Target, the FAD assembly factor SdhE from Alphaproteobacteria: MTTTDGKADETTEIRRKRLRYHSWHRGTKELDLVLGQFAAKYLPDMTVAELDLYEAIVNENEHDIYAWLARREAPPPEHDNHIMKMILDFRITL

Starting design, a 71-residue minibinder: QESPAEKRRSLLRLLPLIIAQYAEDFRRAAAAGASAEAIRSILRQFIRPLRRLLSRLREVEEEEEEEEEQQ

The predicted pose of the binder on its target:
């Protein structure tokens, strides 16, 4: 039985694929585009701790996520972290 | 499949997000006393997604015209 300590954890890789899929399939095209492109660019290099932060953010209400992205409302204190900052600063490609 | 009206709504809801992204860049530049060239660079980056948004809106308009002609 071979350990893969020097390779990406297959559970973590499955999690990255699940989060990438969830990011692209939100139900509104505007959020799909922002979160889907963000996930494609950044999830491969996120640590498990960073994936926890990202997952907590993207599980929030769609209206709230939109209001944060549009800078109409500040994110709540529980999401005031470096992953949220990266999301808010992300520039989409059309 | 998404209707032309739904496509248009989604594209229009994308506009405030694009504006918010670049408005923050301009605020940071103003606070830092950025050069005219730095500000121009931000403007050039901002215009690109706007042009693409306009192109996507024209595609929806053409789709609606095709549907009317088939009615």

The site includes the target's helical residues E30, L33, V34, Y66, L69, A70, L88 and D89, and its loop residues R71, R72, F90, R91, I92 and L94. Below, residues not marked as the target's belong to the binder, and the template is the best design so far. All structures and outcomes here come from computation, not experiment.

Q: L17, in the first helix, rests against target Y66, L69 and A70. Is the L17F variant predicted to be a stronger or weaker binder than the template?

A: Neither, about on par, so the template stays. F17 keeps those contacts and reaches target E30 and V34, but R13 loses packing on target E30 and Y66 and a backbone hydrogen bond. Gain and loss may cancel.

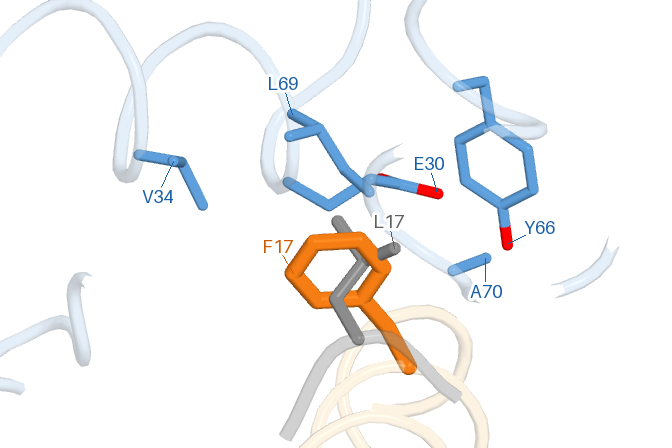
L17F beside target E30, V34, Y66, L69 and A70, with the old side chain gray, the new one orange and target residues blue. Dashes in these pictures mark polar contacts in a single prediction; only those that persist from model to model count as bonds in the text.

Q: E24 lies against target R71. Imagine a version that differs from the template only by E24Q. How would its predicted affinity compare?

A: Roughly unchanged, and the edit is not kept. Q24 makes the same contact, suggesting that the negative charge contributes little.

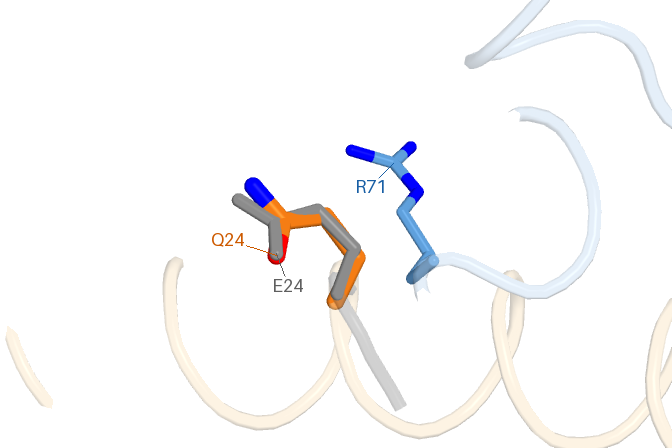
E24Q beside target R71.

Q: A20 sits against target A70 and R71. Does A20L strengthen or weaken the modelled complex?

A: It weakens it, and A20 stays. L20 touches the same residues, so the contacts alone do not explain the loss. Leucine may be too bulky for so close an approach.

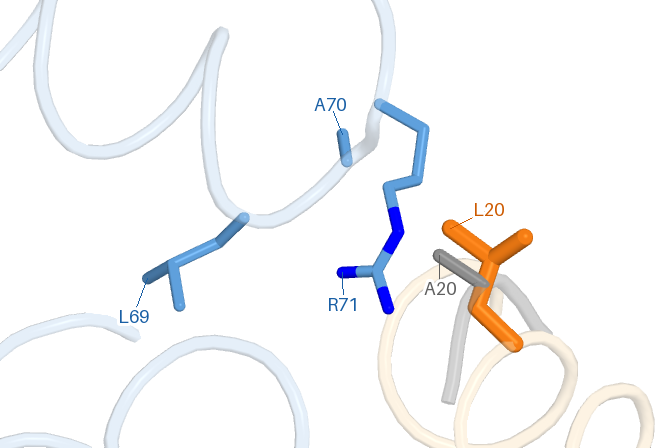
A20L beside target L69, A70 and R71.

Q: R13 touches target E30 and Y66, with a salt bridge to the former. R52, in the second helix, leans on target L94 and hydrogen-bonds to its backbone. Is the design expected to be a worse binder after R13Q and R52D?

A: Yes, it is expected to bind worse, and both are dropped. Q13 hydrogen-bonds to target Y66 but lacks the salt bridge, and D52 loses the backbone bond. A new salt bridge from E24 to target R71 apparently does not compensate. Either edit could be responsible.

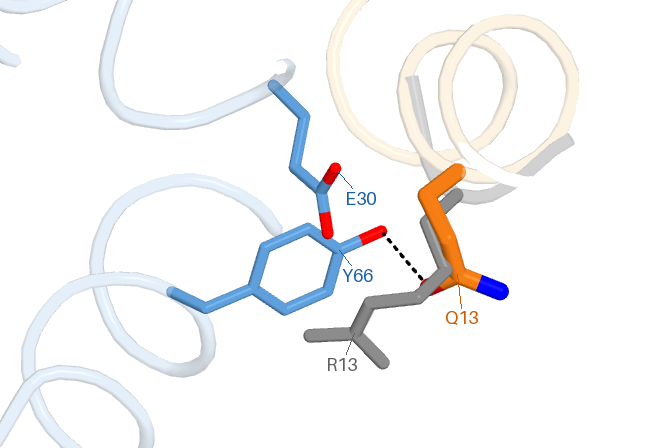
R13Q beside target E30 and Y66.

Q: L17W puts the largest side chain where leucine meets target Y66, L69 and A70. How would you describe its predicted impact on binding?

A: Strongly negative, most likely, so L17 stays. W17 leaves target Y66 and A70 for target V34, F90 and I92, and hydrogen-bonds to the backbone of target L69. L14 loses target L33. Since phenylalanine is tolerated, the larger indole probably exceeds the room available.

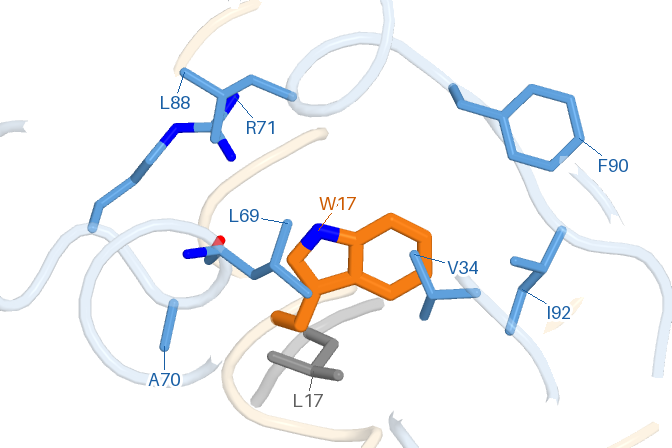
L17W among target V34, L69, A70, F90 and I92.

Q: I18 only grazes target I92 and L94, while A20 contacts target A70 and R71. Do I18E and A20G together favour or disfavour predicted binding?

A: They strongly disfavour it, and neither is kept. E18 merely brushes target I92, G20 loses most of alanine's contact, and R52 loses its hydrogen bond to target L94. A charge near hydrophobic residues may be costly, and glycine may loosen the helix, but this trial cannot separate the two.

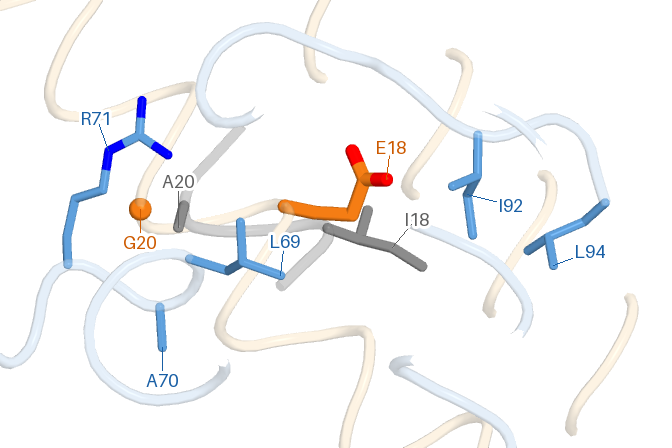
A20G and I18E near target L69, A70, R71, I92 and L94.

Q: L14 touches target E30 and L33, and A20 touches target A70 and R71. Is the variant with L14H and A20M predicted to be stronger or weaker than the template?

A: Far weaker, and it is discarded. It cannot be placed reliably on the target, so its contacts are unknown. Crowding at position 20 would fit the leucine result, though the more polar histidine could also be responsible.

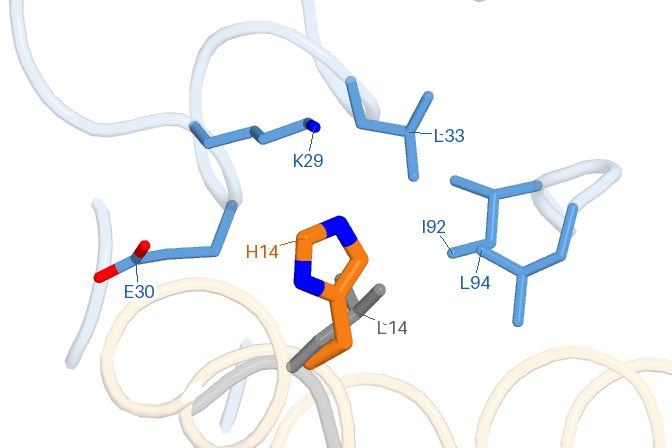
L14H, laid onto the earlier design's pose, near target K29, E30, L33, I92 and L94.

Q: P16 hardly reaches target Y66, while L17 lies on target Y66, L69 and A70. Imagine the template with only P16K and L17I added. How would its computed affinity compare?

A: Higher, and this variant becomes the template. I17 keeps leucine's partners, while K16 sits near the like-charged target R72. Q21 gains a hydrogen bond to the backbone of target L88, L53 meets target L94, and L14 loses target L33. Removing proline may regularise the helix, or isoleucine may fit better; neither edit is tested alone.

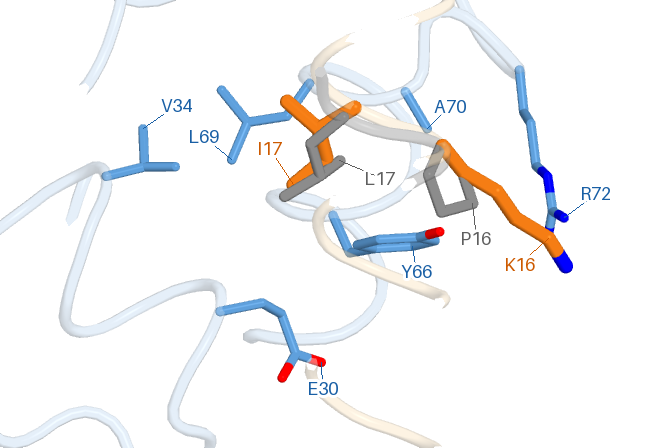
L17I and P16K beside target E30, V34, Y66, L69, A70 and R72.

Q: The binder's A30 has no lasting contact with the target. Does A30V strengthen or weaken the modelled complex?

A: It does neither, and A30 stays. V30 also lacks a steady partner, which probably explains the result.

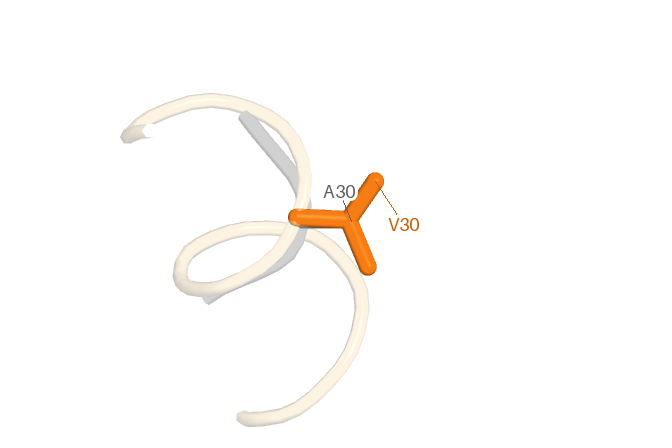
A30V, with no target residue close enough to draw.

Q: R13 forms a salt bridge with target E30 and touches target Y66, and K16 lies near target R72. Is predicted binding worse after R13W and K16E?

A: Yes, far worse, and both are rejected. W13 keeps the packing but loses the salt bridge, and Q21 loses its bond to target L88. Yet E16 gains a salt bridge to target R72 and a hydrogen bond to target Y66. The contacts do not readily explain so large a drop.

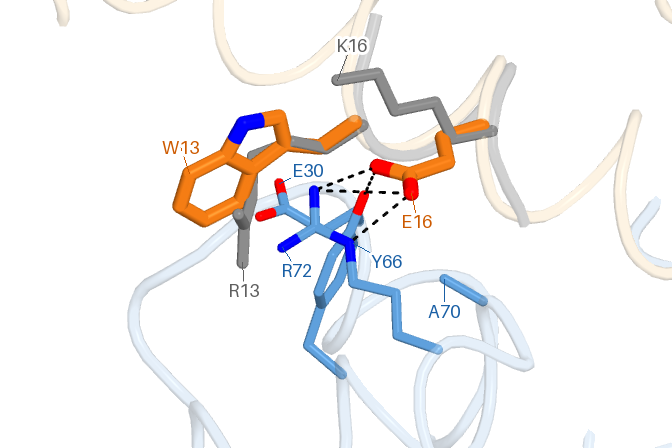
R13W and K16E beside target E30, Y66, A70 and R72.

Q: R13 pairs with target E30, and Y22 lies against target R91. How would you describe the predicted impact of R13K with Y22H on binding?

A: Negative, most likely, so the template stands. K13 reproduces arginine's contacts, but H22 scarcely reaches target R91. Q45 loses its hydrogen bond to that residue, and E24 leaves target R71. The smaller ring is a plausible cause, though it is not isolated.

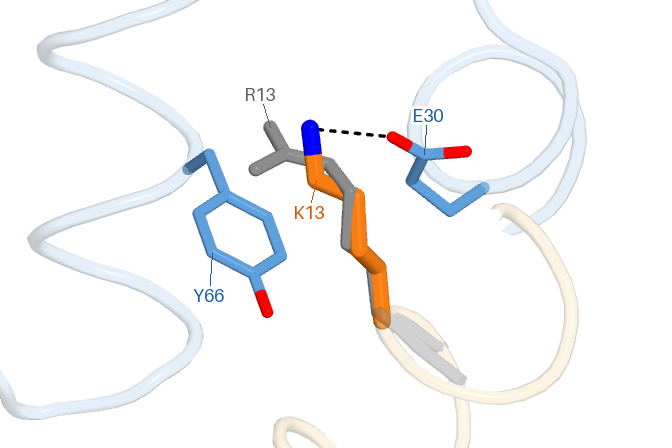
R13K beside target E30 and Y66.

Q: S10 hydrogen-bonds to target E30, and Q21 to the backbone of target L88 and F90. Do S10K and Q21F favour or disfavour modelled binding?

A: They disfavour it greatly and are dropped. K10 bonds instead to the backbone of target G27. F21 touches target L69 and R91, with a backbone hydrogen bond to the latter, but its ring cannot make glutamine's side-chain bonds. Losing the original polar contacts at either position may account for the fall.

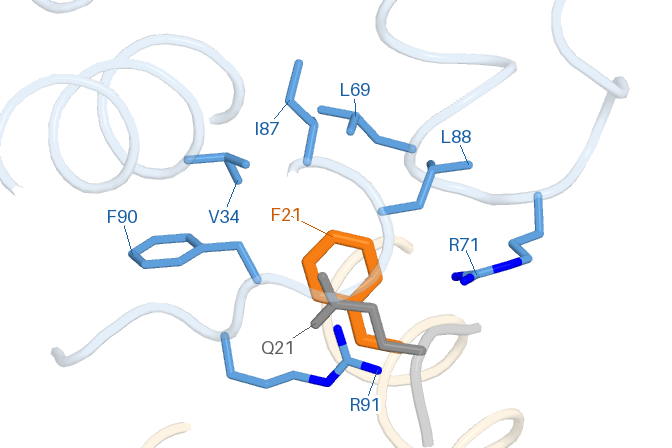
Q21F among target L69, L88, F90 and R91.

Q: I17 contacts target Y66, L69 and A70, and L53 contacts target L94. Is the variant with I17V and L53Q predicted to be a stronger or weaker binder?

A: Much weaker, and neither edit is kept. Both residues retain their partners, but hydrogen bonds from Q21 to target L88 and from Q45 to target R91 disappear. Valine is smaller and glutamine more polar, so poorer hydrophobic packing at either position is a likely reason.

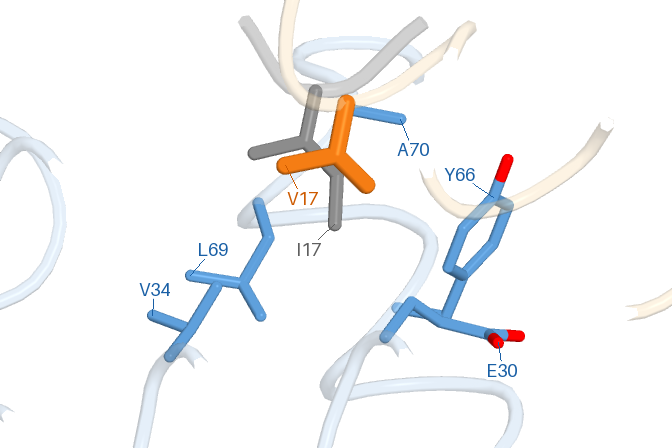
I17V beside target E30, V34, Y66, L69 and A70.

Q: L14 now touches target E30 and I92, and E24 touches target R71. Imagine a version differing only by L14I and E24Q. How would its expected affinity compare?

A: It would be comparable, so the template is unchanged. I14 keeps only target E30, Q24 just skims target R71, and Q45 loses its bond to target R91. The lost contacts appear dispensable.

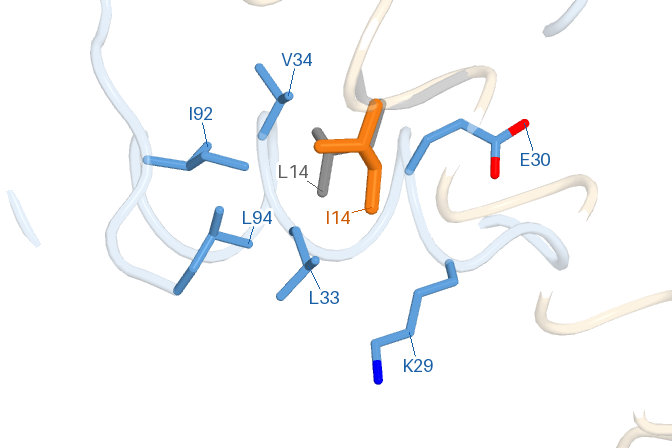
L14I near target K29, E30, L33, V34, I92 and L94.

Q: Q45, in the second helix, hydrogen-bonds to target R91. Does Q45R strengthen or weaken the predicted complex?

A: It does neither, and Q45 stays. R45 finds no steady partner, suggesting that the hydrogen bond is worth little and that the flexible arginine can avoid the like charge.

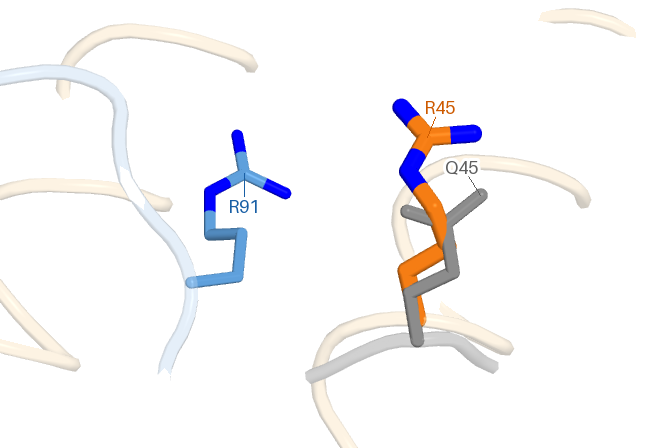
Q45R near target R91.

Q: P49, in the second helix, makes only glancing contact with target L94. Is the design predicted to be a worse binder after P49L?

A: No, it is predicted to bind better and becomes the template. L49 settles against target L94. Q21 trades its bond to target L88 for packing and a backbone hydrogen bond with target R91, while Q45 loses its bond to that arginine. Added hydrophobic contact and a more regular helix may both help.

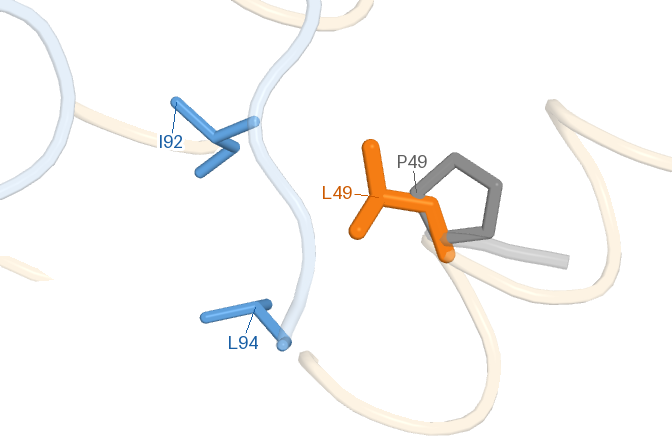
P49L beside target I92 and L94.

Q: R13 lies against target E30 and Y66, with a salt bridge to the first and a backbone hydrogen bond to the second. How would you describe the predicted impact of R13Y on binding?

A: Negligible, most likely, and R13 stays. Y13 keeps the packing and the backbone bond without the salt bridge. Charge here therefore seems optional, and its loss alone probably does not explain the paired trials with R13Q and R13W.

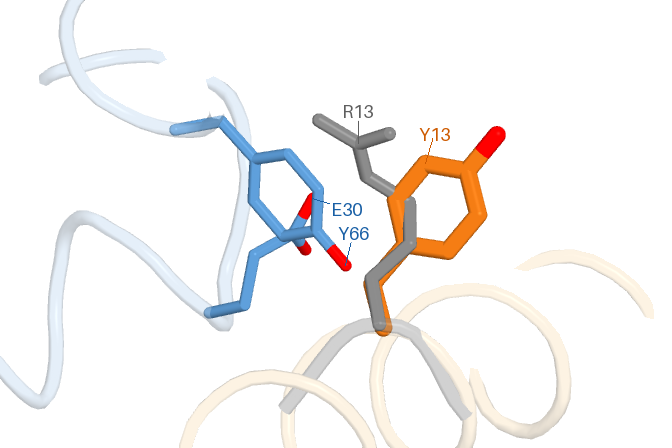
R13Y beside target E30 and Y66.

The best design carries P16K, L17I and P49L, has a confidently modelled interface, and is predicted to bind far better than the start: QESPAEKRRSLLRLLKIIIAQYAEDFRRAAAAGASAEAIRSILRQFIRLLRRLLSRLREVEEEEEEEEEQQ

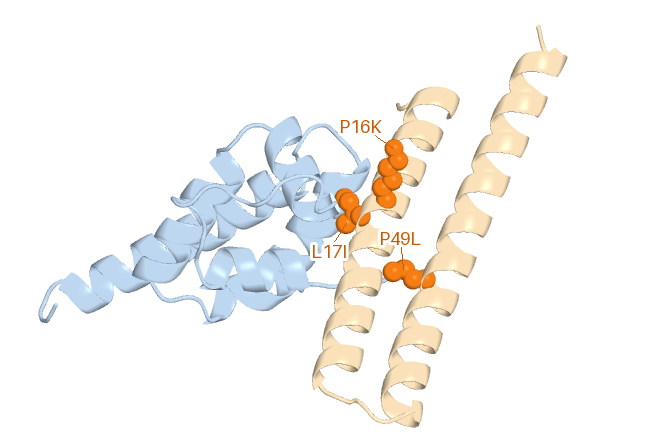
The final complex, with the target pale blue, the binder pale orange and the side chains changed by P16K, L17I and P49L as orange spheres.

The predictions favour a binder that covers two hydrophobic patches. On the first helix, position 17 meets target Y66, L69 and A70. The best design has isoleucine there, leucine and phenylalanine fare alike, and tryptophan is disfavoured. Nearby, small A20 suits target A70 and R71. On the second helix, L49 and L53 gather around target L94, along with R52 and R56. Both improvements remove a helical proline, though that effect is never separated from changes in packing.

Around these patches, the favoured design uses Q21 to hydrogen-bond to the backbone of target F90, Y22 and D25 to hold target R91, and R52 to bond to the backbone of target L94. Support for these roles comes only from contacts and paired edits. Position 13 accepts arginine or tyrosine against target E30 and Y66, and positions 24, 30 and 45 tolerate the edits tried. The predictions argue against added bulk at 20 and, less certainly because the edits come in pairs, against glycine at 20, an aromatic ring at 21, glutamate at 16, and polar replacements at 14, 18 or 53.